Editing a nanobody against a bacterial surface antigen domain

The target is a surface antigen domain-containing protein from Pseudomonadota, and the sequence used may be just one domain of it. Its binding site brings together helices, strands and loops, mixing hydrophobic side chains with polar and acidic ones.

Target sequence: MRAVEFATIAAIVMVSIAPSAYSQALGFMDYSPIAYYTTEDNRIADEAGLDALDNYADMTVRKWSNPATGASGTITPLETYSNEAGHTCRKARAIDRTTSPPLQGQFTFHLCKDPEKGWQFVKKK

Starting nanobody (VHH): QVQLVESGGGLVQPGRSLRLSCAASGYTRFSTYMAWYRQAPGKQRELVASIILDVFAKYADSVKGRFTISRDNGKNTVYLQMNSLKPEDTAVYYCNVNKNDYWGQGTQVTVSS

The two are predicted to dock like this:
């Protein structure tokens, strides 16, 4: 138990067996915090994301958290522009965090507000 | 609640291709992590590929250059294109959107001469 416990710190495992066996158990972990969000974490994050896109000025951080799970993050609009159809578009950054396991990640994306469908992810401008 | 349905598995000869599909329902608009895992008999389940949105793809070293994960933006469906299949790829393939809660039933891929 103790050797296994030490080997799992930072996703590292106890014994130098064939690298592929231990690498599969330890070394190929998905470090994205989003992989660990519950349905409720995602709902809270989505509400914060829509609020940020609709109501926050560029470079203004919208925080969210779920105290029940320890998940949290931010959405920050970075740039506002118009597409060829005249729709409002925004570049935004998400930061995502979990506490169990303790992970953090970020990514940048673009959305445009369709008059009928609302905010839709788009490729880069 | 999220439901996952995998399809596209089968028995193929080495060097051939298969395309797996995973349809998810109950999705969210912003948190769109999806992944493929596989589990061979007697082995632990391992991550094969993951994607965030339709842009940020990651792959296990053993499948890089042969497998491609992709996602249809509007349909909450993820695909795994598997080319140049090897006997070592034989496994049950699962899609997943949340490591803690939601797993599909899986689809069997068997690569054998």
């Amino acid at each position: 138990m103790r050797a296994v416990e030490f080997a799992t710190i930072a996703a590292i495992v106890m014994v130098s067996i064939a690298p592929s066996a231990y690498s599969q158990a330890l070394g190929f972990m998905d470090y994205s915090p989003i992989a660990y969000y519950t349905t409720e974490d995602n709902r809270i994050a989505d509400e914060a994301g829509l609020d940020a896109l609709d109501n926050y000025a560029d470079m203004t951080v919208r925080k969210w958290s779920n105290p029940a799970t320890g998940a949290s993050g931010t959405i920050t609009p970075l740039e506002t522009y118009s597409n060829e159809a005249g729709h409002t578009c925004r570049k935004a950054r998400a930061i995502d965090r979990t506490t169990s396991p303790p992970l953090q990640g970020q990514f940048t994306f673009h959305l445009c507000k369709d008059p009928e469908k609302g905010w839709q992810f788009v490729k880069k401008k | 609640q999220v439901q996952l349905v995998e399809s596209g598995g089968g028995l193929v000869q080495p060097g051939r291709s298969l395309r797996l599909s995973c349809a998810a329902s109950g999705y969210t608009r912003f948190s769109t992590y999806m992944a493929w895992y596989r589990q061979a008999p007697g082995k632990q389940r391992e991550l094969v590929a993951s994607i965030i949105l339709d842009v940020f793809a990651k792959y296990a070293d053993s499948v890089k250059g042969r497998f491609t994960i992709s996602r249809d933006n509007g349909k909450n469906t993820v695909y795994l294109q598997m080319n140049s299949l090897k006997p070592e790829d034989t496994a049950v393939y699962y899609c997943n959107v949340n490591k803690n809660d939601y797993w599909g039933q899986g689809t069997q891929v068997t690569v054998s001469s």

Every structure and outcome here is computed rather than measured, so binding is only an in silico prediction based on the modelled interface. Residues are numbered sequentially along each chain, not by an antibody scheme. Edits are always to the binder, and each variant is compared with the parent, the best design so far.

The first variant is Y33L, in CDR1. The tyrosine hydrogen-bonds to target D30 and lies against target D30, I34 and A35. Predicted binding is weaker, and the starting design remains the parent. The leucine variant has no reliable pose, so its contacts cannot be read, though losing the ring and its hydroxyl is a plausible cost.

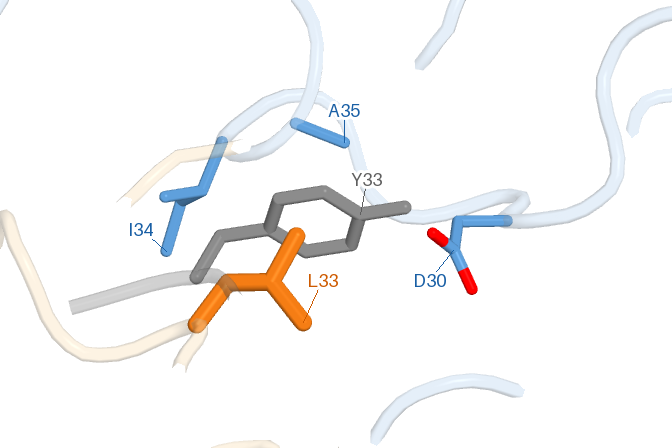
Y33L beside target D30, I34 and A35, with the old side chain in gray, the new one in orange and target residues in blue. Only one of the repeated predictions is pictured each time, with dashes for its possible hydrogen bonds; the text follows the consensus of the predictions, so the two can differ.

S31W replaces a CDR1 serine that only grazes target N42 and D46. The modelled interface improves greatly, and this variant becomes the parent. The tryptophan nestles among target I34, A45, G49, I75, A94 and F109 and hydrogen-bonds to target D96, while its backbone bonds to target N42 and D46. An indole probably suits this pocket because it offers both a broad nonpolar face and an NH donor. Nearby, binder F30 shifts onto target W119, and binder Y33 gives up its hydrogen bond to target D30.

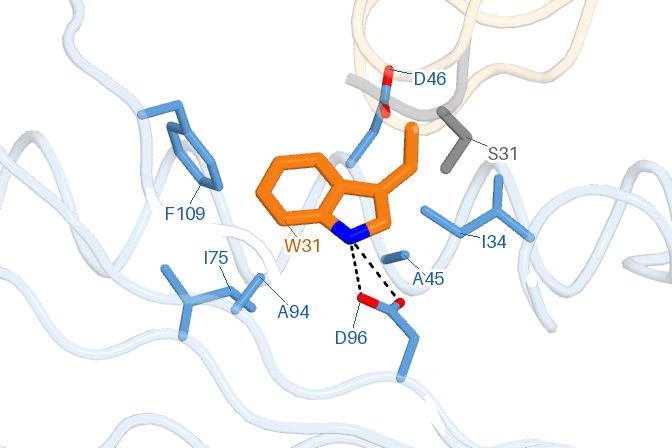
S31W with target I34, A45, D46, I75, A94, D96 and F109.

In CDR2, I52L changes the branching of a side chain that rests on target I34 and F107. The variant ranks far lower. Leucine keeps both partners and adds target F28, M29 and S32, but binder S50 loses its hydrogen bond to target D30 and binder Y33 leaves target I34. The new shape seems to gain contacts at its neighbours' expense.

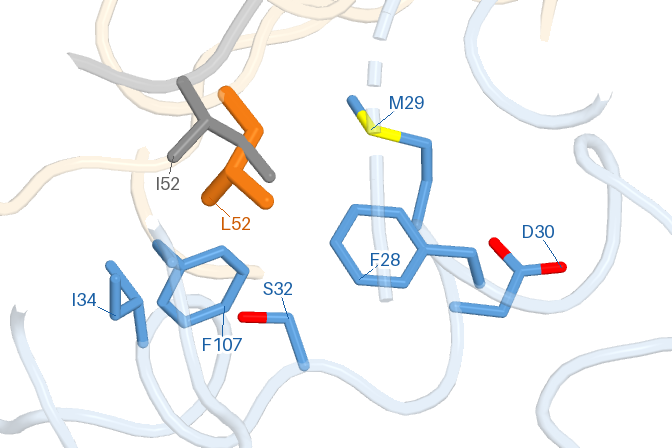
I52L with target F28, M29, D30, S32, I34 and F107.

W31I puts a smaller, branched hydrophobe in place of the tryptophan that occupies the pocket and bonds to target D96. Predicted binding is much weaker. The pose shifts, isoleucine merely brushes target F121, and binder I52 and L53 come away from target I34. Hydrophobic character alone is apparently not enough without the indole's reach and donor.

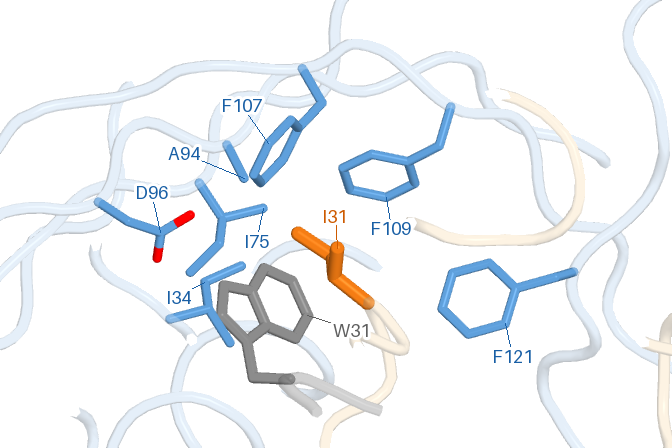
W31I with target I34, I75, A94, D96, F107, F109 and F121.

T32D/Y102P alters a CDR1 threonine that skims target I34 and a CDR3 tyrosine in slight contact with target T39. The modelled interface deteriorates sharply. Aspartate remains marginal to the interface, and proline makes no lasting contact. Binder T28 slips off target N42, and binder R29 loses its hydrogen bonds to target D46 and K117. Either the added charge or the proline's backbone constraint could be unsettling the loops.

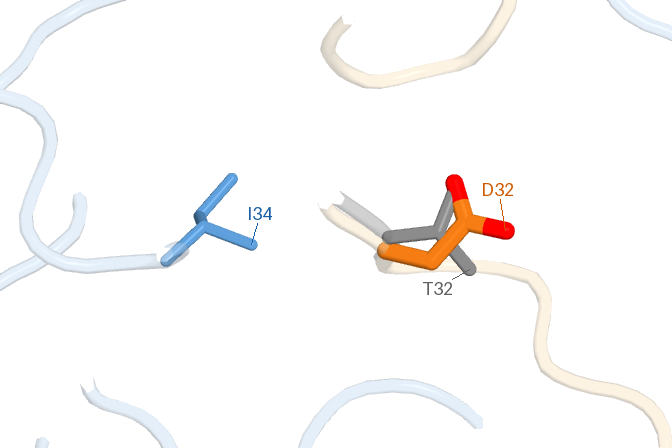
T32D, from the T32D/Y102P variant, beside target I34.

Y27P exchanges a CDR1 tyrosine lying against target N42 for proline. This variant is predicted to bind much worse. Proline has no stable contact with the target, while binder W31 loses target F109 and binder I52 loses target F107. The effect thus extends beyond the edited position, perhaps because the loop presents its tryptophan differently.

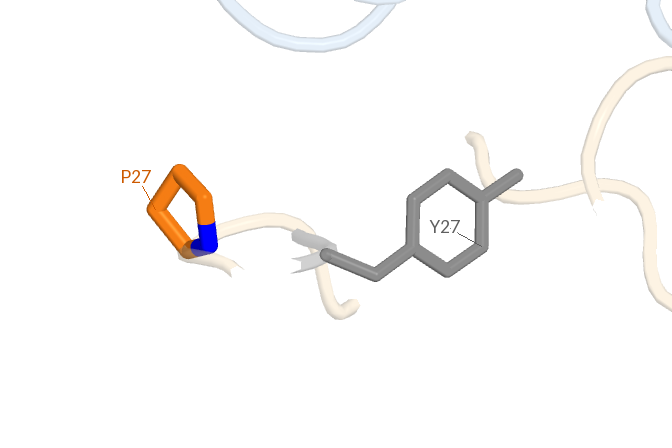
Y27P with the old binder laid onto the new pose, where no target residue is close enough to be drawn.

Y27G/R29E removes the same tyrosine and reverses the charge of a CDR1 arginine, which bonds to the backbone of target K117 and, through its own backbone, to target D46. Predicted binding is greatly reduced. Glycine makes no persistent contact, and glutamate keeps only the backbone bond to target D46. A negative charge near that aspartate may be unfavourable, but the missing tyrosine could also account for the result.

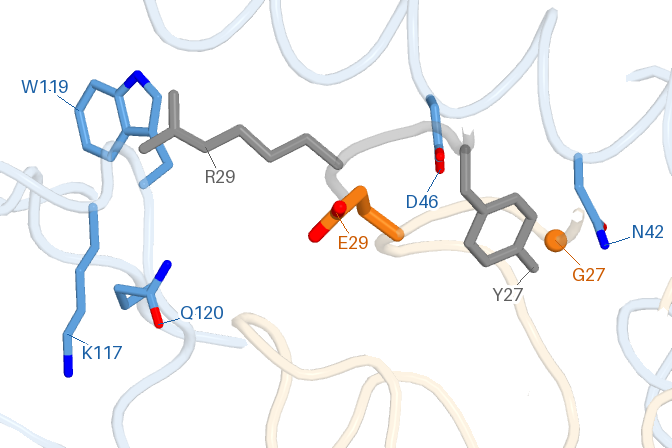
Y27G/R29E with target N42, D46, K117, W119 and Q120.

N98M, in CDR3, replaces an asparagine that hydrogen-bonds to target N42 and the backbone of target Y37. The variant ranks well below the parent. Methionine lies against target T38 and T39 but makes neither bond. Binder W31 also loses its backbone bond to target N42, and binder K58 loses a salt bridge to target D30. Nonpolar contact appears to be a poor substitute for the amide's hydrogen bonds here.

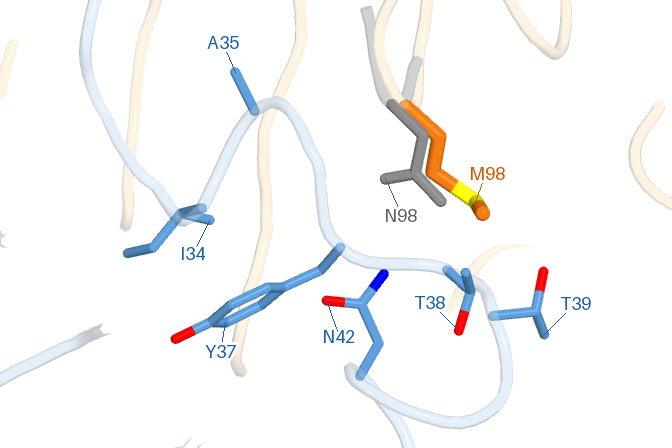
N98M with target I34, A35, Y37, T38, T39 and N42.

D54S/A57T changes two CDR2 residues, an aspartate resting on target F121 and an alanine with no regular target contact. Predicted binding is stronger, so both edits join W31 in the new parent. Serine still touches target F121 and threonine stays off the target, leaving the gain unexplained by contacts. Removing a charge beside an aromatic ring may help, but neither edit is tested alone.

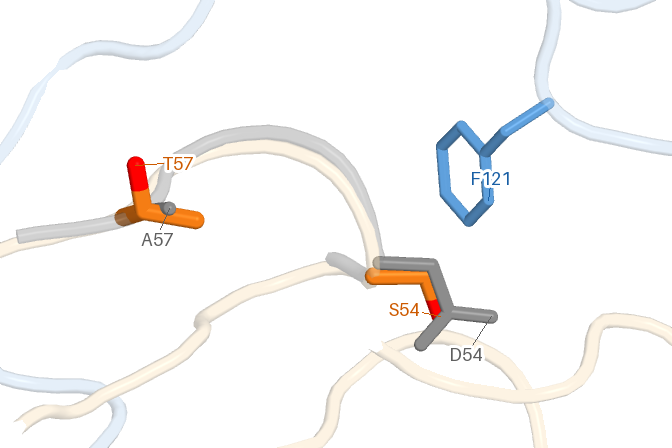
D54S/A57T with target F121.

Y33F/D101N removes the hydroxyl from the tyrosine lying on target I34 and A35, and neutralizes a CDR3 aspartate at the fringe of target Y37, T38 and T39. The modelled interface deteriorates. Phenylalanine touches target D30 and A35 but leaves target I34, and asparagine grazes only target Y37. Binder F30 loses target W119, and binder Y102 loses target T39. This variant cannot separate the effects of its two edits.

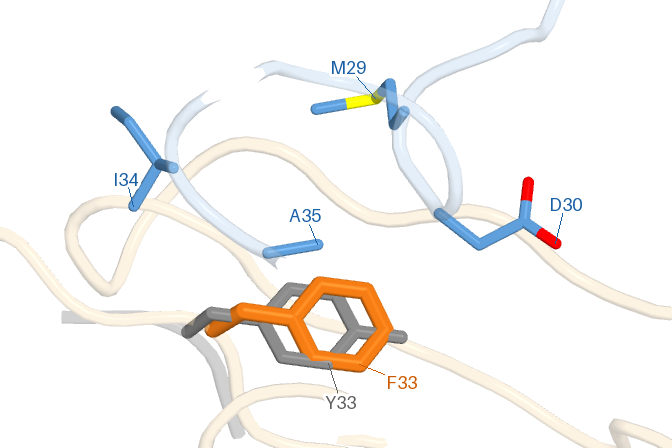
Y33F, from the Y33F/D101N variant, with target M29, D30, I34 and A35.

W31T places a small polar side chain where tryptophan spans the pocket from target I34 to D96. Predicted binding is far weaker, and no dependable pose emerges. Serine, isoleucine and threonine have now all fared much worse than tryptophan, which suggests that the pocket needs a large ring to fill it.

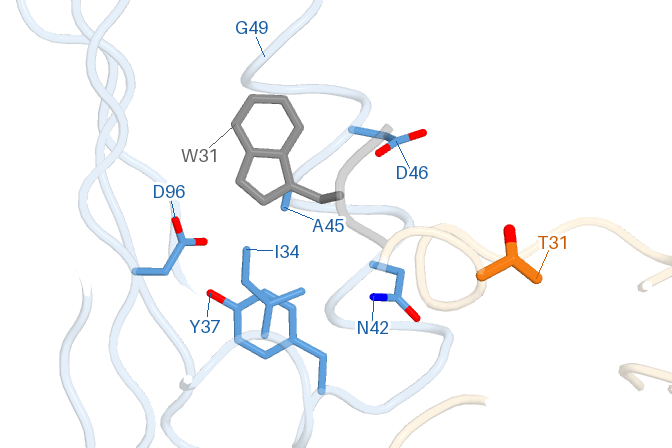
The W31T variant laid onto the earlier design's pose, with target I34, Y37, N42, A45, D46, G49 and D96.

T28N swaps a CDR1 threonine that sits against target N42 and R43 for asparagine. The design ranks far lower. Asparagine only brushes target D46, binder Y27 leaves target N42, and binder R29 loses its backbone bond to target D46. The compact, branched threonine may help seat this stretch of loop along the target helix.

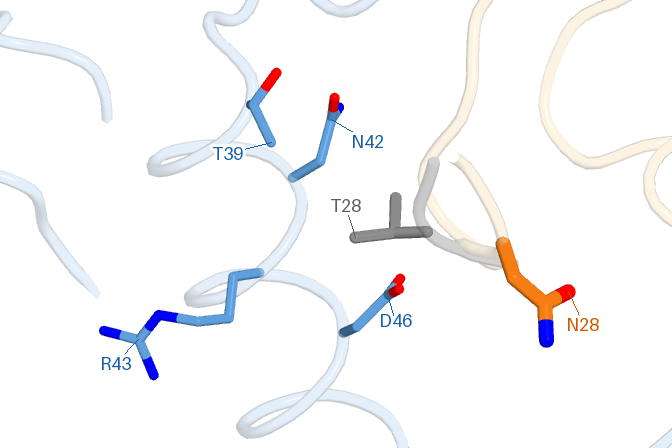
T28N with target T39, N42, R43 and D46.

L53I rearranges a CDR2 side chain that contacts target I34, F107, F109 and F121. Predicted binding is reduced. Isoleucine holds only target F107 and F121, while binder I52 loses target F107, binder F56 loses target F109 and binder F30 loses target W119. Branching nearer the backbone probably fits this aromatic patch less well.

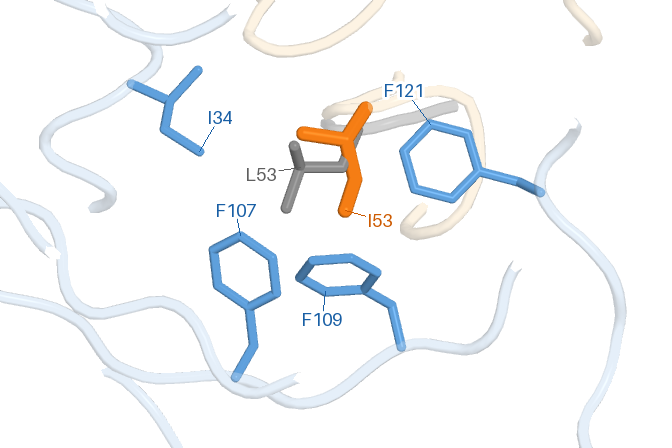
L53I with target I34, F107, F109 and F121.

T32D/L53F puts an aromatic ring in place of that same leucine, and an aspartate in place of the threonine that skims target I34. It is predicted to bind much worse. Phenylalanine keeps all the leucine's partners, and aspartate again hardly meets the target. However, binder Y27 and W31 lose their links to target N42, and binder I52 leaves target I34. The ring may crowd its neighbours, but both variants containing T32D fall steeply, so the aspartate is also suspect.

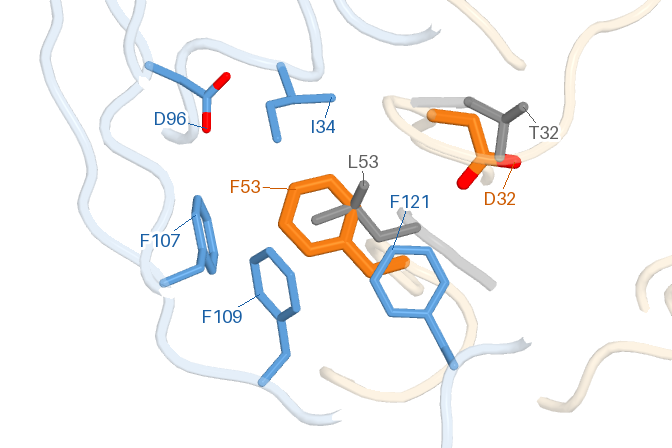
T32D/L53F with target I34, D96, F107, F109 and F121.

D101N now appears alone, changing the aspartate at the edge of target Y37, T38 and T39. Predicted binding is weaker. As before, asparagine grazes only target Y37, and binder Y102 comes off target T39. These small changes say little about the cause. Still, this edit is enough to lower the rank, so the earlier decline of Y33F/D101N cannot simply be assigned to the phenylalanine.

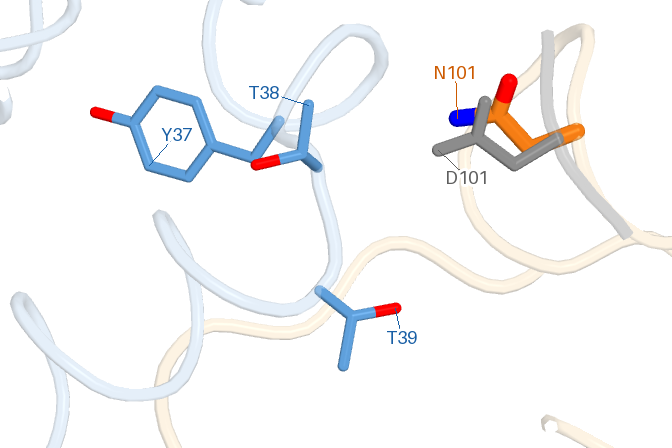
D101N with target Y37, T38 and T39.

Y33W enlarges the ring that rests on target I34 and A35. The modelled interface deteriorates markedly. Tryptophan keeps both contacts and adds packing and a hydrogen bond with target D30, yet binder T28, F30 and Y102 lose their packing against target N42, D46 and T39, respectively. Since leucine also fares worse here, the position seems to suit a ring of about tyrosine's size.

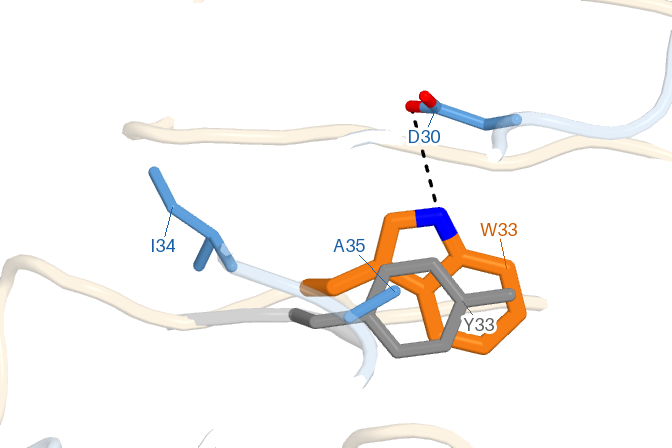
Y33W with target D30, I34 and A35.

R29K/F56Y makes two conservative edits. The arginine hydrogen-bonds to target D46, K117 and Q120, and the CDR2 phenylalanine lies on target F107 and F109. Predicted binding is essentially unchanged, and the parent is kept. Lysine retains only the backbone bond to target D46. Tyrosine stays on target F107 and trades F109 for T108, bonding to its backbone. The edits may each be neutral, or they may offset one another.

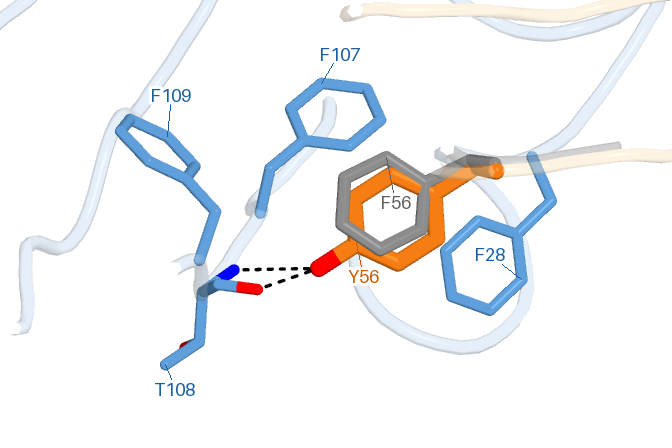
F56Y, from the R29K/F56Y variant, with target F28, F107, T108 and F109.

The best design overall is S31W/D54S/A57T, which ranks far above the start and has a confidently predicted interface.

Final sequence: QVQLVESGGGLVQPGRSLRLSCAASGYTRFWTYMAWYRQAPGKQRELVASIILSVFTKYADSVKGRFTISRDNGKNTVYLQMNSLKPEDTAVYYCNVNKNDYWGQGTQVTVSS

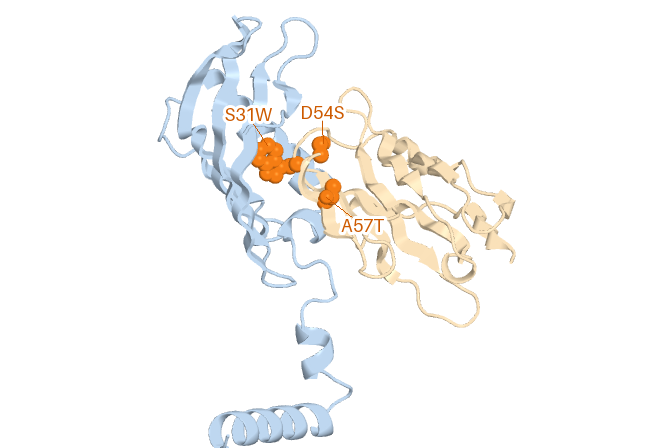
The whole final complex, with the target in pale blue, the binder in pale orange and the side chains that differ from the start as orange spheres.

Against this target, the predictions favor above all a tryptophan at binder position 31, filling the pocket lined by target I34, A45, G49, I75, A94 and F109 and bonding to target D96. Hydrophobic residues surround it. Binder F30 lies on target L50, L111, W119 and F121, though it is never varied, and binder I52, L53 and F56 cover the patch around target F107 and F109. Shape matters there, with isoleucine preferred at 52 and leucine at 53. Tyrosine is the best residue tried at binder position 33, and S54 and T57 are favored as a pair.

Along the target's helical edge, the predictions favor keeping binder Y27 and T28 against target N42, the CDR1 backbone bonds to target D46, the amide of binder N98 and the aspartate at binder position 101. They argue against smaller residues at 31, proline at 27, tryptophan at 33 and methionine at 98, and less certainly against T32D, R29E, Y27G, L53F and Y102P, which appear only in combinations. An edit that adds contacts of its own can still lower predicted binding when its neighbours lose theirs.